# Antibody replacements at an arginine-centred site on a Gag-pol polyprotein

One arginine stands out on the target surface, engaged by both chains of the starting antibody Fv. The target is the Gag-pol polyprotein of Dreissena polymorpha, possibly a single domain of it.

Target sequence: MIREVTTNDQIKLSTRIPTLPSFDGKNFEEWKLEAVCMMRTGLYSDYAVSQAIRNSLKGDTRRILLTIKPSESAEEFIAKMTEKFGEMKSGERIV

Starting Fv: VH: QVQLLQSGAELVRPGASVTLSCKASGYTFTKSHIHWVKQTPVRGLDWIGAFVPREDDSASNQKVKGRAILTADKSSSTAYMELRSLTSEDSAVYYCTRLGNQLSLDVWGTGTTVTVSS VL: DVLMTQTPLSLPVSLGGQASISCRSSQSLLHKLGDTYLEWYLQKPGQSPKLLIYKVSNRYSGVPDRFSGSGSGTDFTLKISRVETEDLGVYYCFQGKYGKETFGGGTKLEIK

This is the structural model for those sequences.
């Protein structure tokens, strides 16, 4: 596997699709931290991170893919994940 | 507590290679990324690259022109940077640092001075 | 290829005085999720850099409240009130935009 930067900004990016922990609807905050951390370091393209997110979804969580537009960034993908699976403060939720 | 302990000073000849180590402790090594930063008096801090322990993957700055090889040994929680084909421009202090829970470089290693002299 | 420009390069100050350090990026650091990963580090003489401020204005644990960060987009400022001897050293801004991590050139804070 060749890992090279593909841009003029002097950063050598990996060409691999990274592996995020499987997400089956549990431990969303831990999963999100890993995904954001992966994006922040700049090691992977937006496409690679988006693919890693798609590959990590298991079971019923894959239904979120129905709401993701083909051109949406990894950041937008995580935002939608957060809307669907994120924790809410207990004092603010009306049951 | 979280610590990054770096290997000792290196005196090397031009054209040689050197491997710097960064031993992590106090956290789960695979849950954070390790970044490497070069420091000289003239240019200050320069980001070199990052290593992702979970993926065994890395990227580096074009300035090192593929001469920096970033690896790790997960069983010993130790990150490594090998610098190849050294020149006097590689004389610097090299830091490892981790991307912490606030997604910032919150813990820095002790630094390793590399001196390239003929 | 984000350039980070710090001014001034050297900042003489009286003990007890106030210091202001500017950091300007060549591109907006605003992300779609609203977070701006603009950080400030202090390197005291003979020491490793230490994190002071993350996400523009949040003080890292143990950092005194006389340090404050502000700004948005391309323009950011670190202010230090009541400068003490332990504040002396070189201050660096840093941006963590993906693939383009960049330090500013540094600002040396020193006594007049």
């Amino acid at each position: 596997m060749i890992r090279e930067v593909t841009t003029n900004d002097q950063i050598k990016l990996s060409t691999r699709i990274p592996t995020l922990p499987s997400f089956d609807g549990k431990n969303f905050e831990e999963w999100k931290l890993e995904a954001v951390c992966m994006m922040r370091t700049g090691l992977y393209s937006d496409y690679a991170v988006s693919q890693a997110i798609r590959n990590s979804l298991k079971g019923d969580t894959r239904r979120i893919l129905l709401t993701i537009k083909p051109s949406e960034s990894a950041e937008e993908f995580i935002a939608k994940m957060t809307e669907k699976f994120g924790e809410m403060k207990s004092g603010e939720r009306i049951v | 507590q979280v610590q990054l302990l770096q290997s000792g000073a290196e005196l090397v000849r031009p054209g040689a290679s050197v491997t710097l180590s960064c031993k992590a402790s106090g956290y789960t090594f695979t849950k954070s990324h390790i970044h490497w930063v070069k420091q000289t008096p003239v240019r200050g801090l320069d980001w070199i690259g990052a290593f992702v322990p979970r993926e065994d993957d890395s990227a580096s700055n074009q300035k090192v022109k593929g001469r920096a090889i970033l690896t790790a040994d997960k069983s010993s929680s130790t990150a490594y940077m090998e610098l190849r084909s050294l020149t006097s421009e590689d004389s610097a202090v090299y830091y490892c640092t981790r991307l912490g829970n606030q997604l910032s470089l919150d813990v820095w290693g002790t630094g390793t001075t590399v001196t390239v002299s003929s | 290829d984000v350039l980070m420009t710090q001014t001034p390069l050297s900042l003489p100050v009286s003990l007890g005085g106030q210091a202001s350090i500017s950091c300007r990026s060549s591109q907006s650091l605003l992300h779609k999720l609203g977070d701006t990963y603009l950080e400030w580090y202090l390197q005291k003489p003979g020491q490793s850099p230490k994190l002071l401020i993350y996400k523009v204005s949040n003080r890292y644990s143990g950092v005194p409240d006389r340090f404050s960060g502000s700004g948005s987009g391309t323009d950011f400022t670190l202010k230090i009130s009541r400068v003490e001897t332990e504040d002396l050293g070189v201050y660096y801004c840093f941006q963590g935009k993906y693939g383009k991590e960049t330090f500013g050139g540094g600002t040396k804070l020193e006594i007049k």

All structures and binding effects here are model predictions, not experimental findings. Binder residues carry the prefix H: (heavy) or L: (light), and target residues carry none. Numbering runs sequentially along each chain rather than following an antibody scheme.

The arginine, Arg40, forms a salt bridge with L:Glu39, hydrogen-bonds to the backbone of H:Leu103 and lies against L:Tyr37. The heavy chain also covers helical Cys37 and Met38 and the loop from Arg16 to Thr19, while CDR-L1 reaches Glu75, Glu76 and Ala79. Each trial is compared with the parent, the best design up to that point.

## Trial 1: H:A50W + H:E55W + L:G96Y

For H:A50W + H:E55W + L:G96Y, the predicted call is worse. In the parent, H:Glu55 hydrogen-bonds to Arg16 and Thr19 and rests against Pro18, while H:Ala50 and L:Gly96 only graze Leu43 and Arg40. The variant has no reliable pose. Three large aromatics may crowd the interface, but their effects cannot be separated.

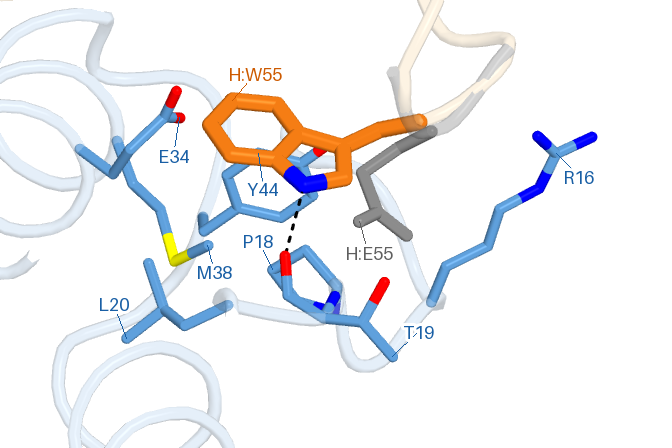
H:E55W near Arg16, Pro18 and Thr19, with the old side chain gray, the new one orange and target residues blue. These views use one predicted model apiece and draw its polar contacts as dashes; the text goes by what most predictions agree on, which may be fewer bonds.

## Trial 2: H:K31V + L:K100R

With H:K31V + L:K100R, the binder is predicted to bind less tightly, and its placement becomes uncertain. Valine cannot reproduce the salt bridge from H:Lys31 to Glu30. That is a plausible cause, since L:Lys100 has no stable target contact, but neither replacement is tested alone.

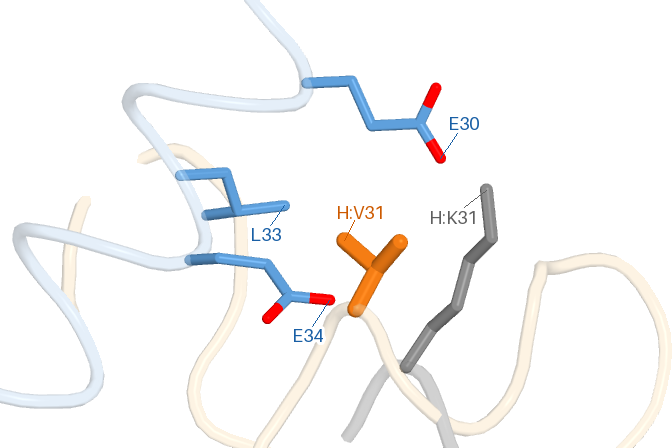
H:K31V with Glu30, Leu33 and Glu34.

## Trial 3: L:Y37W

The mutant L:Y37W is predicted to be roughly affinity-neutral. Tryptophan lies against Arg40 as tyrosine does. Either ring offers a flat face suited to an arginine, and the larger one brings no evident gain. The parent is retained.

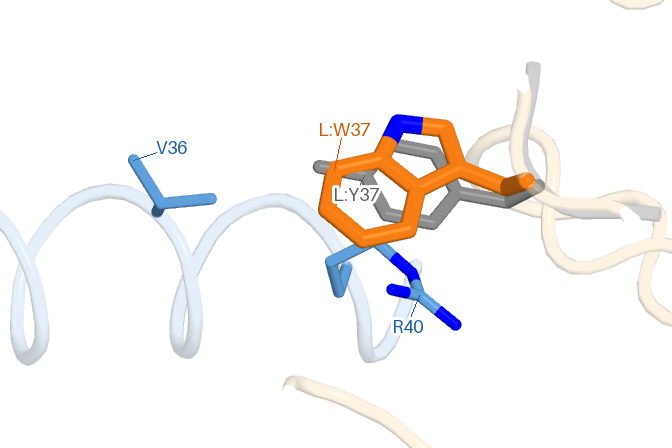
L:Y37W with Val36 and Arg40.

## Trial 4: L:Y37R + L:G96T

L:Y37R + L:G96T receives a predicted call of worse. The pair exchanges the ring against Arg40 for a positive charge and enlarges a glycine at that residue's edge. No dependable complex emerges. Charge repulsion and crowding are both possible explanations.

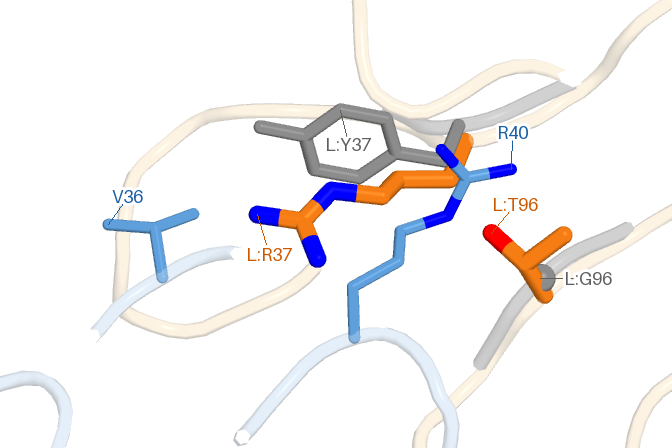
L:Y37R + L:G96T with Val36 and Arg40, the variant laid onto the parent's pose.

## Trial 5: L:L33K + L:G96D

With L:L33K + L:G96D, modelled binding is weaker. The parent's L:Leu33 sits against Glu75 and Ala79. Lysine and aspartate might seem to complement Glu75 and Arg40, yet the variant cannot be placed with confidence. Losing leucine's nonpolar contact or glycine's compactness may outweigh any attraction.

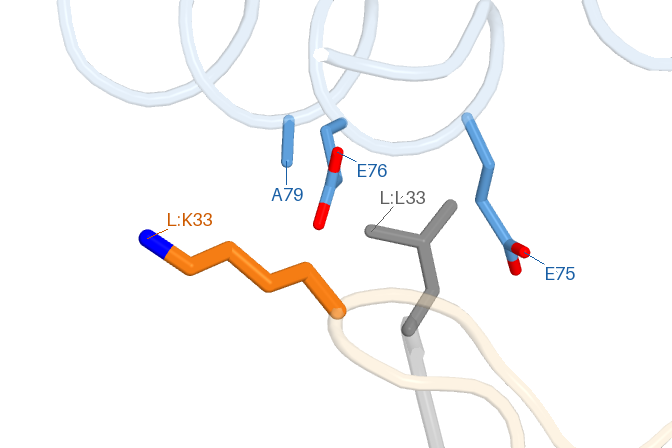
L:L33K with Glu75, Glu76 and Ala79.

## Trial 6: L:G99Y

The prediction classifies L:G99Y as affinity-reducing. This CDR-L3 glycine only brushes Ile11 and Gly42, and replacing it is enough to leave the pose unresolved. The position probably lacks room for a ring or needs a backbone shape that glycine permits.

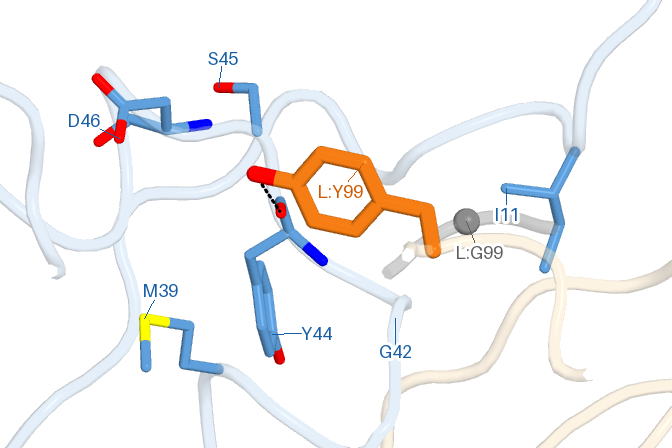
L:G99Y with Ile11, Met39 and Gly42.

## Trial 7: L:Y98H

For L:Y98H, the predicted call is no real difference. Tyrosine contacts Met39 and Arg40, whereas histidine holds no consistent contact, and L:Tyr37 gains one with Val36. The tyrosine seems dispensable here, or its loss is offset. The starting design remains the parent.

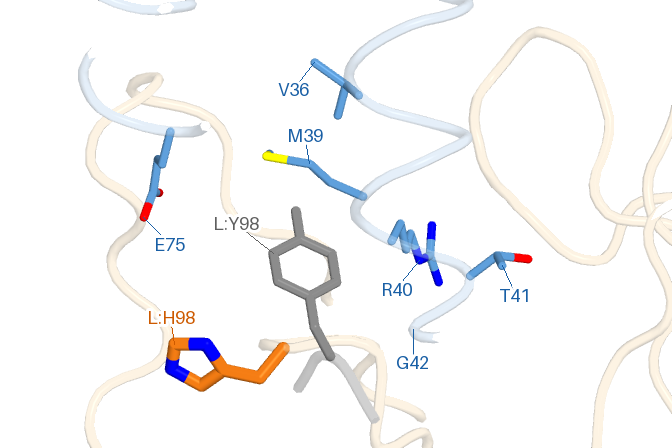
L:Y98H with Val36, Met39 and Arg40.

## Trial 8: H:E55N + L:H31D

With H:E55N + L:H31D, the binder is expected to bind more tightly, and it becomes the parent. H:Asn55 keeps the Pro18 contact and the hydrogen bond to the Thr19 backbone but drops the bond to Arg16. L:Asp31 gives up histidine's hydrogen bond to Glu75 and brings a like charge close to it.

Elsewhere, H:Arg54 gains contact with Pro21 and H:Asn101 with the target's Leu33, while H:Asp57 loses its bond to Ser14. These mixed changes do not clearly explain the gain, and neither replacement can be credited alone.

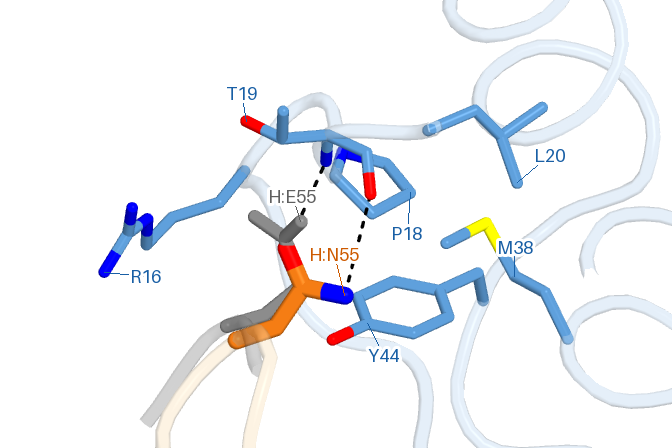
H:E55N with Arg16, Pro18 and Thr19.

## Trial 9: H:N55S + L:G99Y

The mutant H:N55S + L:G99Y is predicted to be strongly affinity-reducing and yields no trustworthy pose. Serine shortens the side chain that meets Pro18 and Thr19, and tyrosine again replaces the glycine beside Gly42. Because L:G99Y is unfavorable by itself in trial 6, this says little about serine.

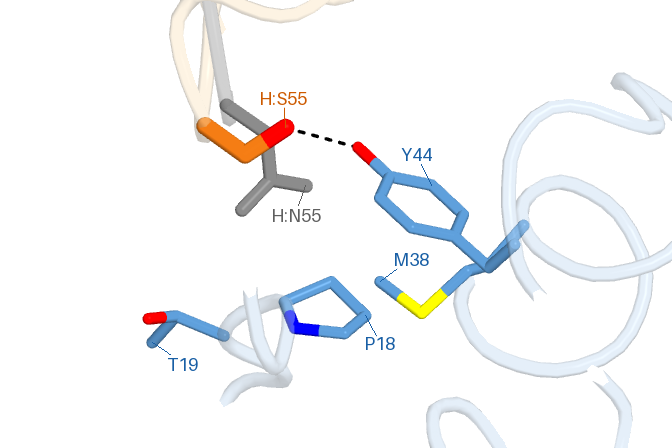
H:N55S with Pro18, Thr19, Met38 and Tyr44.

## Trial 10: H:R54E + L:Y37V + L:G96Q

H:R54E + L:Y37V + L:G96Q draws a predicted call of worse. H:Arg54 touches Pro21 and forms a salt bridge with Glu34, whereas glutamate loses both and faces Glu34 with a like charge. L:Val37 still contacts Arg40, and L:Gln96 remains marginal. The pose shifts, separating H:Asn101 from Leu33 and L:Asp31 from Glu75. Charge reversal is a likely contributor, though it is not isolated.

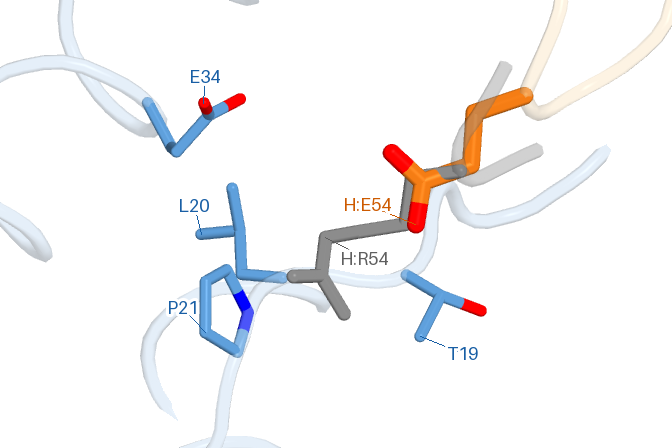
H:R54E with Thr19, Pro21 and Glu34.

## Trial 11: L:Y98R

With L:Y98R, predicted binding is less tight. Tyrosine hardly reaches Arg40 in this parent, and arginine only skims Arg40 and Gly42. As the pose moves, L:Leu33 gains Glu75, but L:Asp31 loses it and L:Lys32 loses its packing against Glu76. The cost may lie in this rearrangement of CDR-L1.

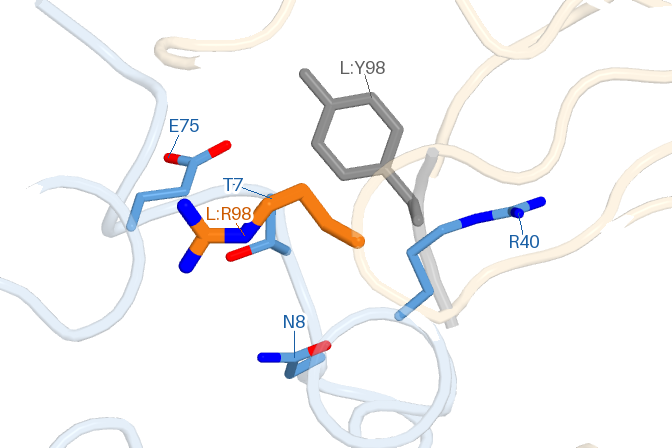
L:Y98R with Asn8, Arg40 and Glu75.

## Trial 12: L:L33Y + L:Y98F

L:L33Y + L:Y98F is classed as affinity-reducing in the prediction, with no well-defined pose. The parent's L:Leu33 meets Ile78 and Ala79, a nonpolar helical surface that may not accommodate tyrosine. Removing a hydroxyl from the peripheral L:Tyr98 looks milder, although the pair leaves the cause open.

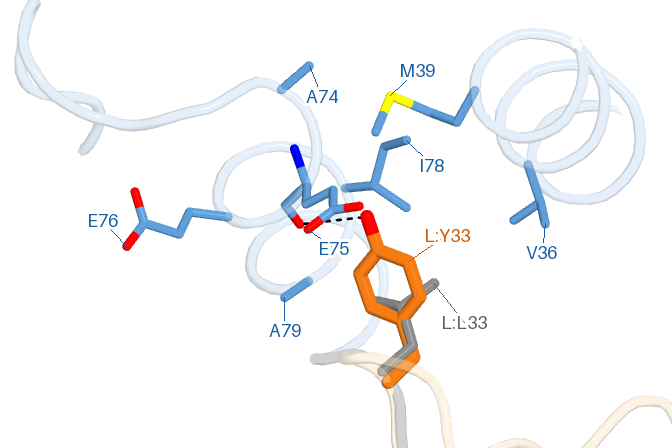
L:L33Y with Glu75, Ile78 and Ala79.

## Trial 13: H:L99I + L:K97N

For H:L99I + L:K97N, the predicted call is little difference, so the parent stays. Isoleucine preserves leucine's nonpolar contact with Cys37, and L:Asn97 is as peripheral to Arg40 as the lysine. The pose shifts, with L:Leu33 gaining Glu75 while H:Asn101, L:Asp31 and L:Lys32 lose contacts. The similar CDR-L1 changes here make them an incomplete explanation for trial 11.

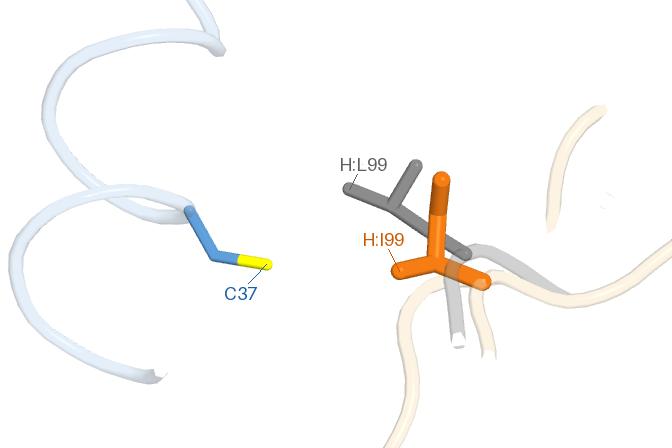
H:L99I with Cys37.

## Trial 14: H:L103A

With H:L103A, the binder is predicted to bind far more tightly, and it becomes the parent. Leucine lies against the target's Leu33, Val36 and Cys37. Alanine gives up these contacts, but its backbone hydrogen-bonds to Arg40, restoring a bond seen in the starting design.

In the shifted pose, L:Tyr37 reaches Val36 and L:Leu33 reaches Glu75, while H:Asn101 leaves Leu33 and L:Lys32 loses its salt bridge to Glu76. The smaller side chain probably lets CDR-H3 seat better against the helix, which suggests that leucine's bulk is an obstacle despite its contacts.

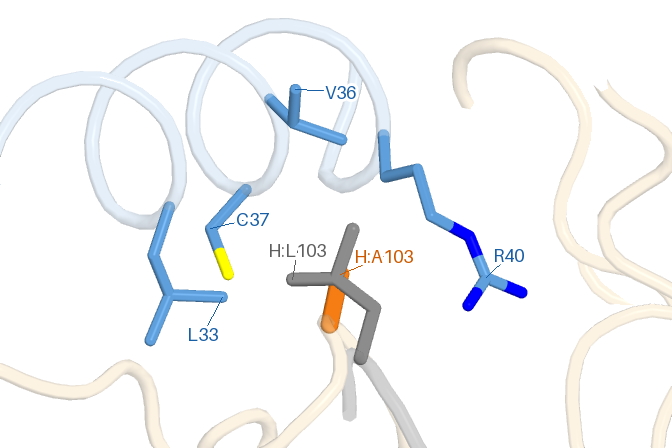
H:L103A with Leu33, Val36, Cys37 and Arg40.

## Trial 15: L:Y98R + L:K100R + L:E101Q

The mutant L:Y98R + L:K100R + L:E101Q is predicted to be affinity-enhancing and is carried forward. L:Tyr98 now touches Met39 and hydrogen-bonds to Glu75, but arginine keeps no lasting contact, and L:Arg100 only grazes Asn8. L:Gln101, replacing a marginal glutamate, hydrogen-bonds to the backbone of Arg40 and Thr41. The pose adjusts: H:Asn55 bonds to Arg16, L:Lys32 regains Glu76 and L:Leu33 leaves Glu75.

Glutamine's amide can donate hydrogen bonds to backbone carbonyls, which glutamate cannot, making it a plausible source of the gain. It is not isolated, however, and the contrast with trial 11 shows that L:Y98R must be judged in context.

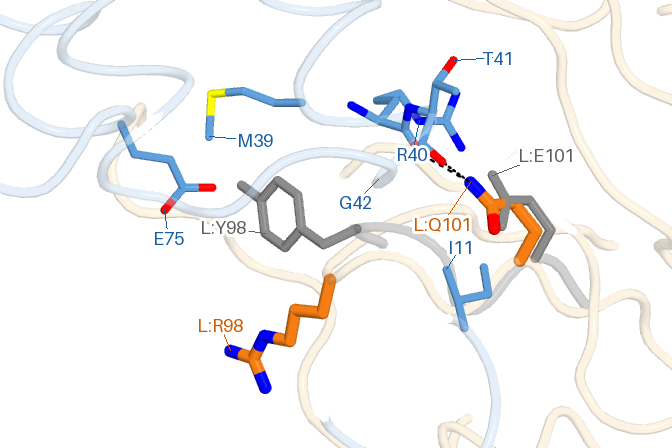
L:Y98R and L:E101Q with Met39, Arg40, Thr41 and Glu75.

## Trial 16: H:N55L

H:N55L receives a predicted call of essentially no difference, and asparagine is retained. Leucine keeps the backbone bond to Arg16 and the Pro18 contact, trading its interactions with Thr19 for contact with Met38 and Tyr44. H:Arg54 gains hydrogen bonds to Thr19, and H:His33 gains one to Glu34. Nonpolar contact and neighboring bonds appear to compensate for the lost amide.

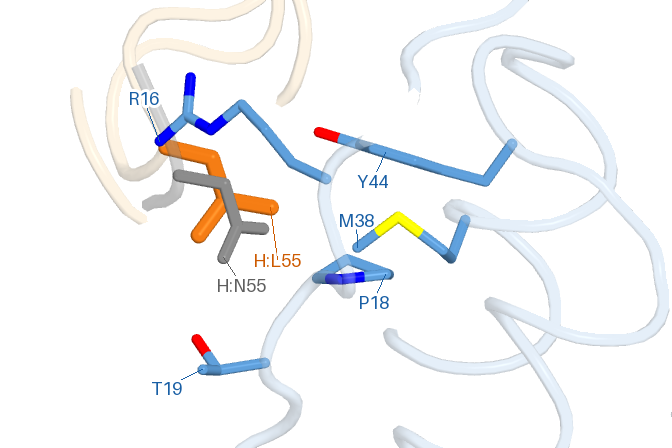
H:N55L with Arg16, Pro18, Thr19, Met38 and Tyr44.

## Resulting design

The best design comes from trial 15 and carries H:E55N + H:L103A + L:H31D + L:Y98R + L:K100R + L:E101Q. It is predicted to bind far better than the start, with a confidently modelled interface.

Final Fv: VH: QVQLLQSGAELVRPGASVTLSCKASGYTFTKSHIHWVKQTPVRGLDWIGAFVPRNDDSASNQKVKGRAILTADKSSSTAYMELRSLTSEDSAVYYCTRLGNQASLDVWGTGTTVTVSS VL: DVLMTQTPLSLPVSLGGQASISCRSSQSLLDKLGDTYLEWYLQKPGQSPKLLIYKVSNRYSGVPDRFSGSGSGTDFTLKISRVETEDLGVYYCFQGKRGRQTFGGGTKLEIK

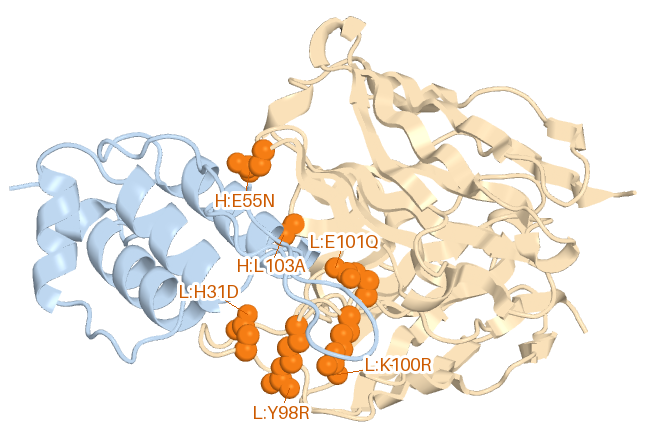
The final complex, with the target pale blue, the binder pale orange and side chains that differ from the start as orange spheres.

## What the target wants from a binder

The predictions favor a close fit around Arg40, with an acid at L:Glu39, a ring such as L:Tyr37 and a small side chain at H:Ala103, whose backbone bonds to the arginine. That reduction in size is the clearest single gain. The amide of L:Gln101 suits the backbone of Arg40 and Thr41, and H:His33 and H:His35 also hydrogen-bond to Thr41.

Around this core, the modelled interface pairs H:Arg54 with Glu34, H:Asp57 with Arg16 and L:Lys32 with Glu76. Aliphatic side chains suit H:Leu99 against Cys37 and L:Leu33 against Ile78 and Ala79. Heavy-chain position 55 accepts asparagine or leucine. L:Asp31 remains near the like charge of Glu75, so its presence is no evidence that an acid is preferred there.

The predictions argue most directly against tyrosine in place of L:Gly99 and leucine in place of H:Ala103. On weaker evidence from combined replacements, they also disfavor enlarging L:Gly96, putting lysine or tyrosine in place of L:Leu33, placing a positive charge against Arg40, and removing the basic side chains of H:Lys31 and H:Arg54.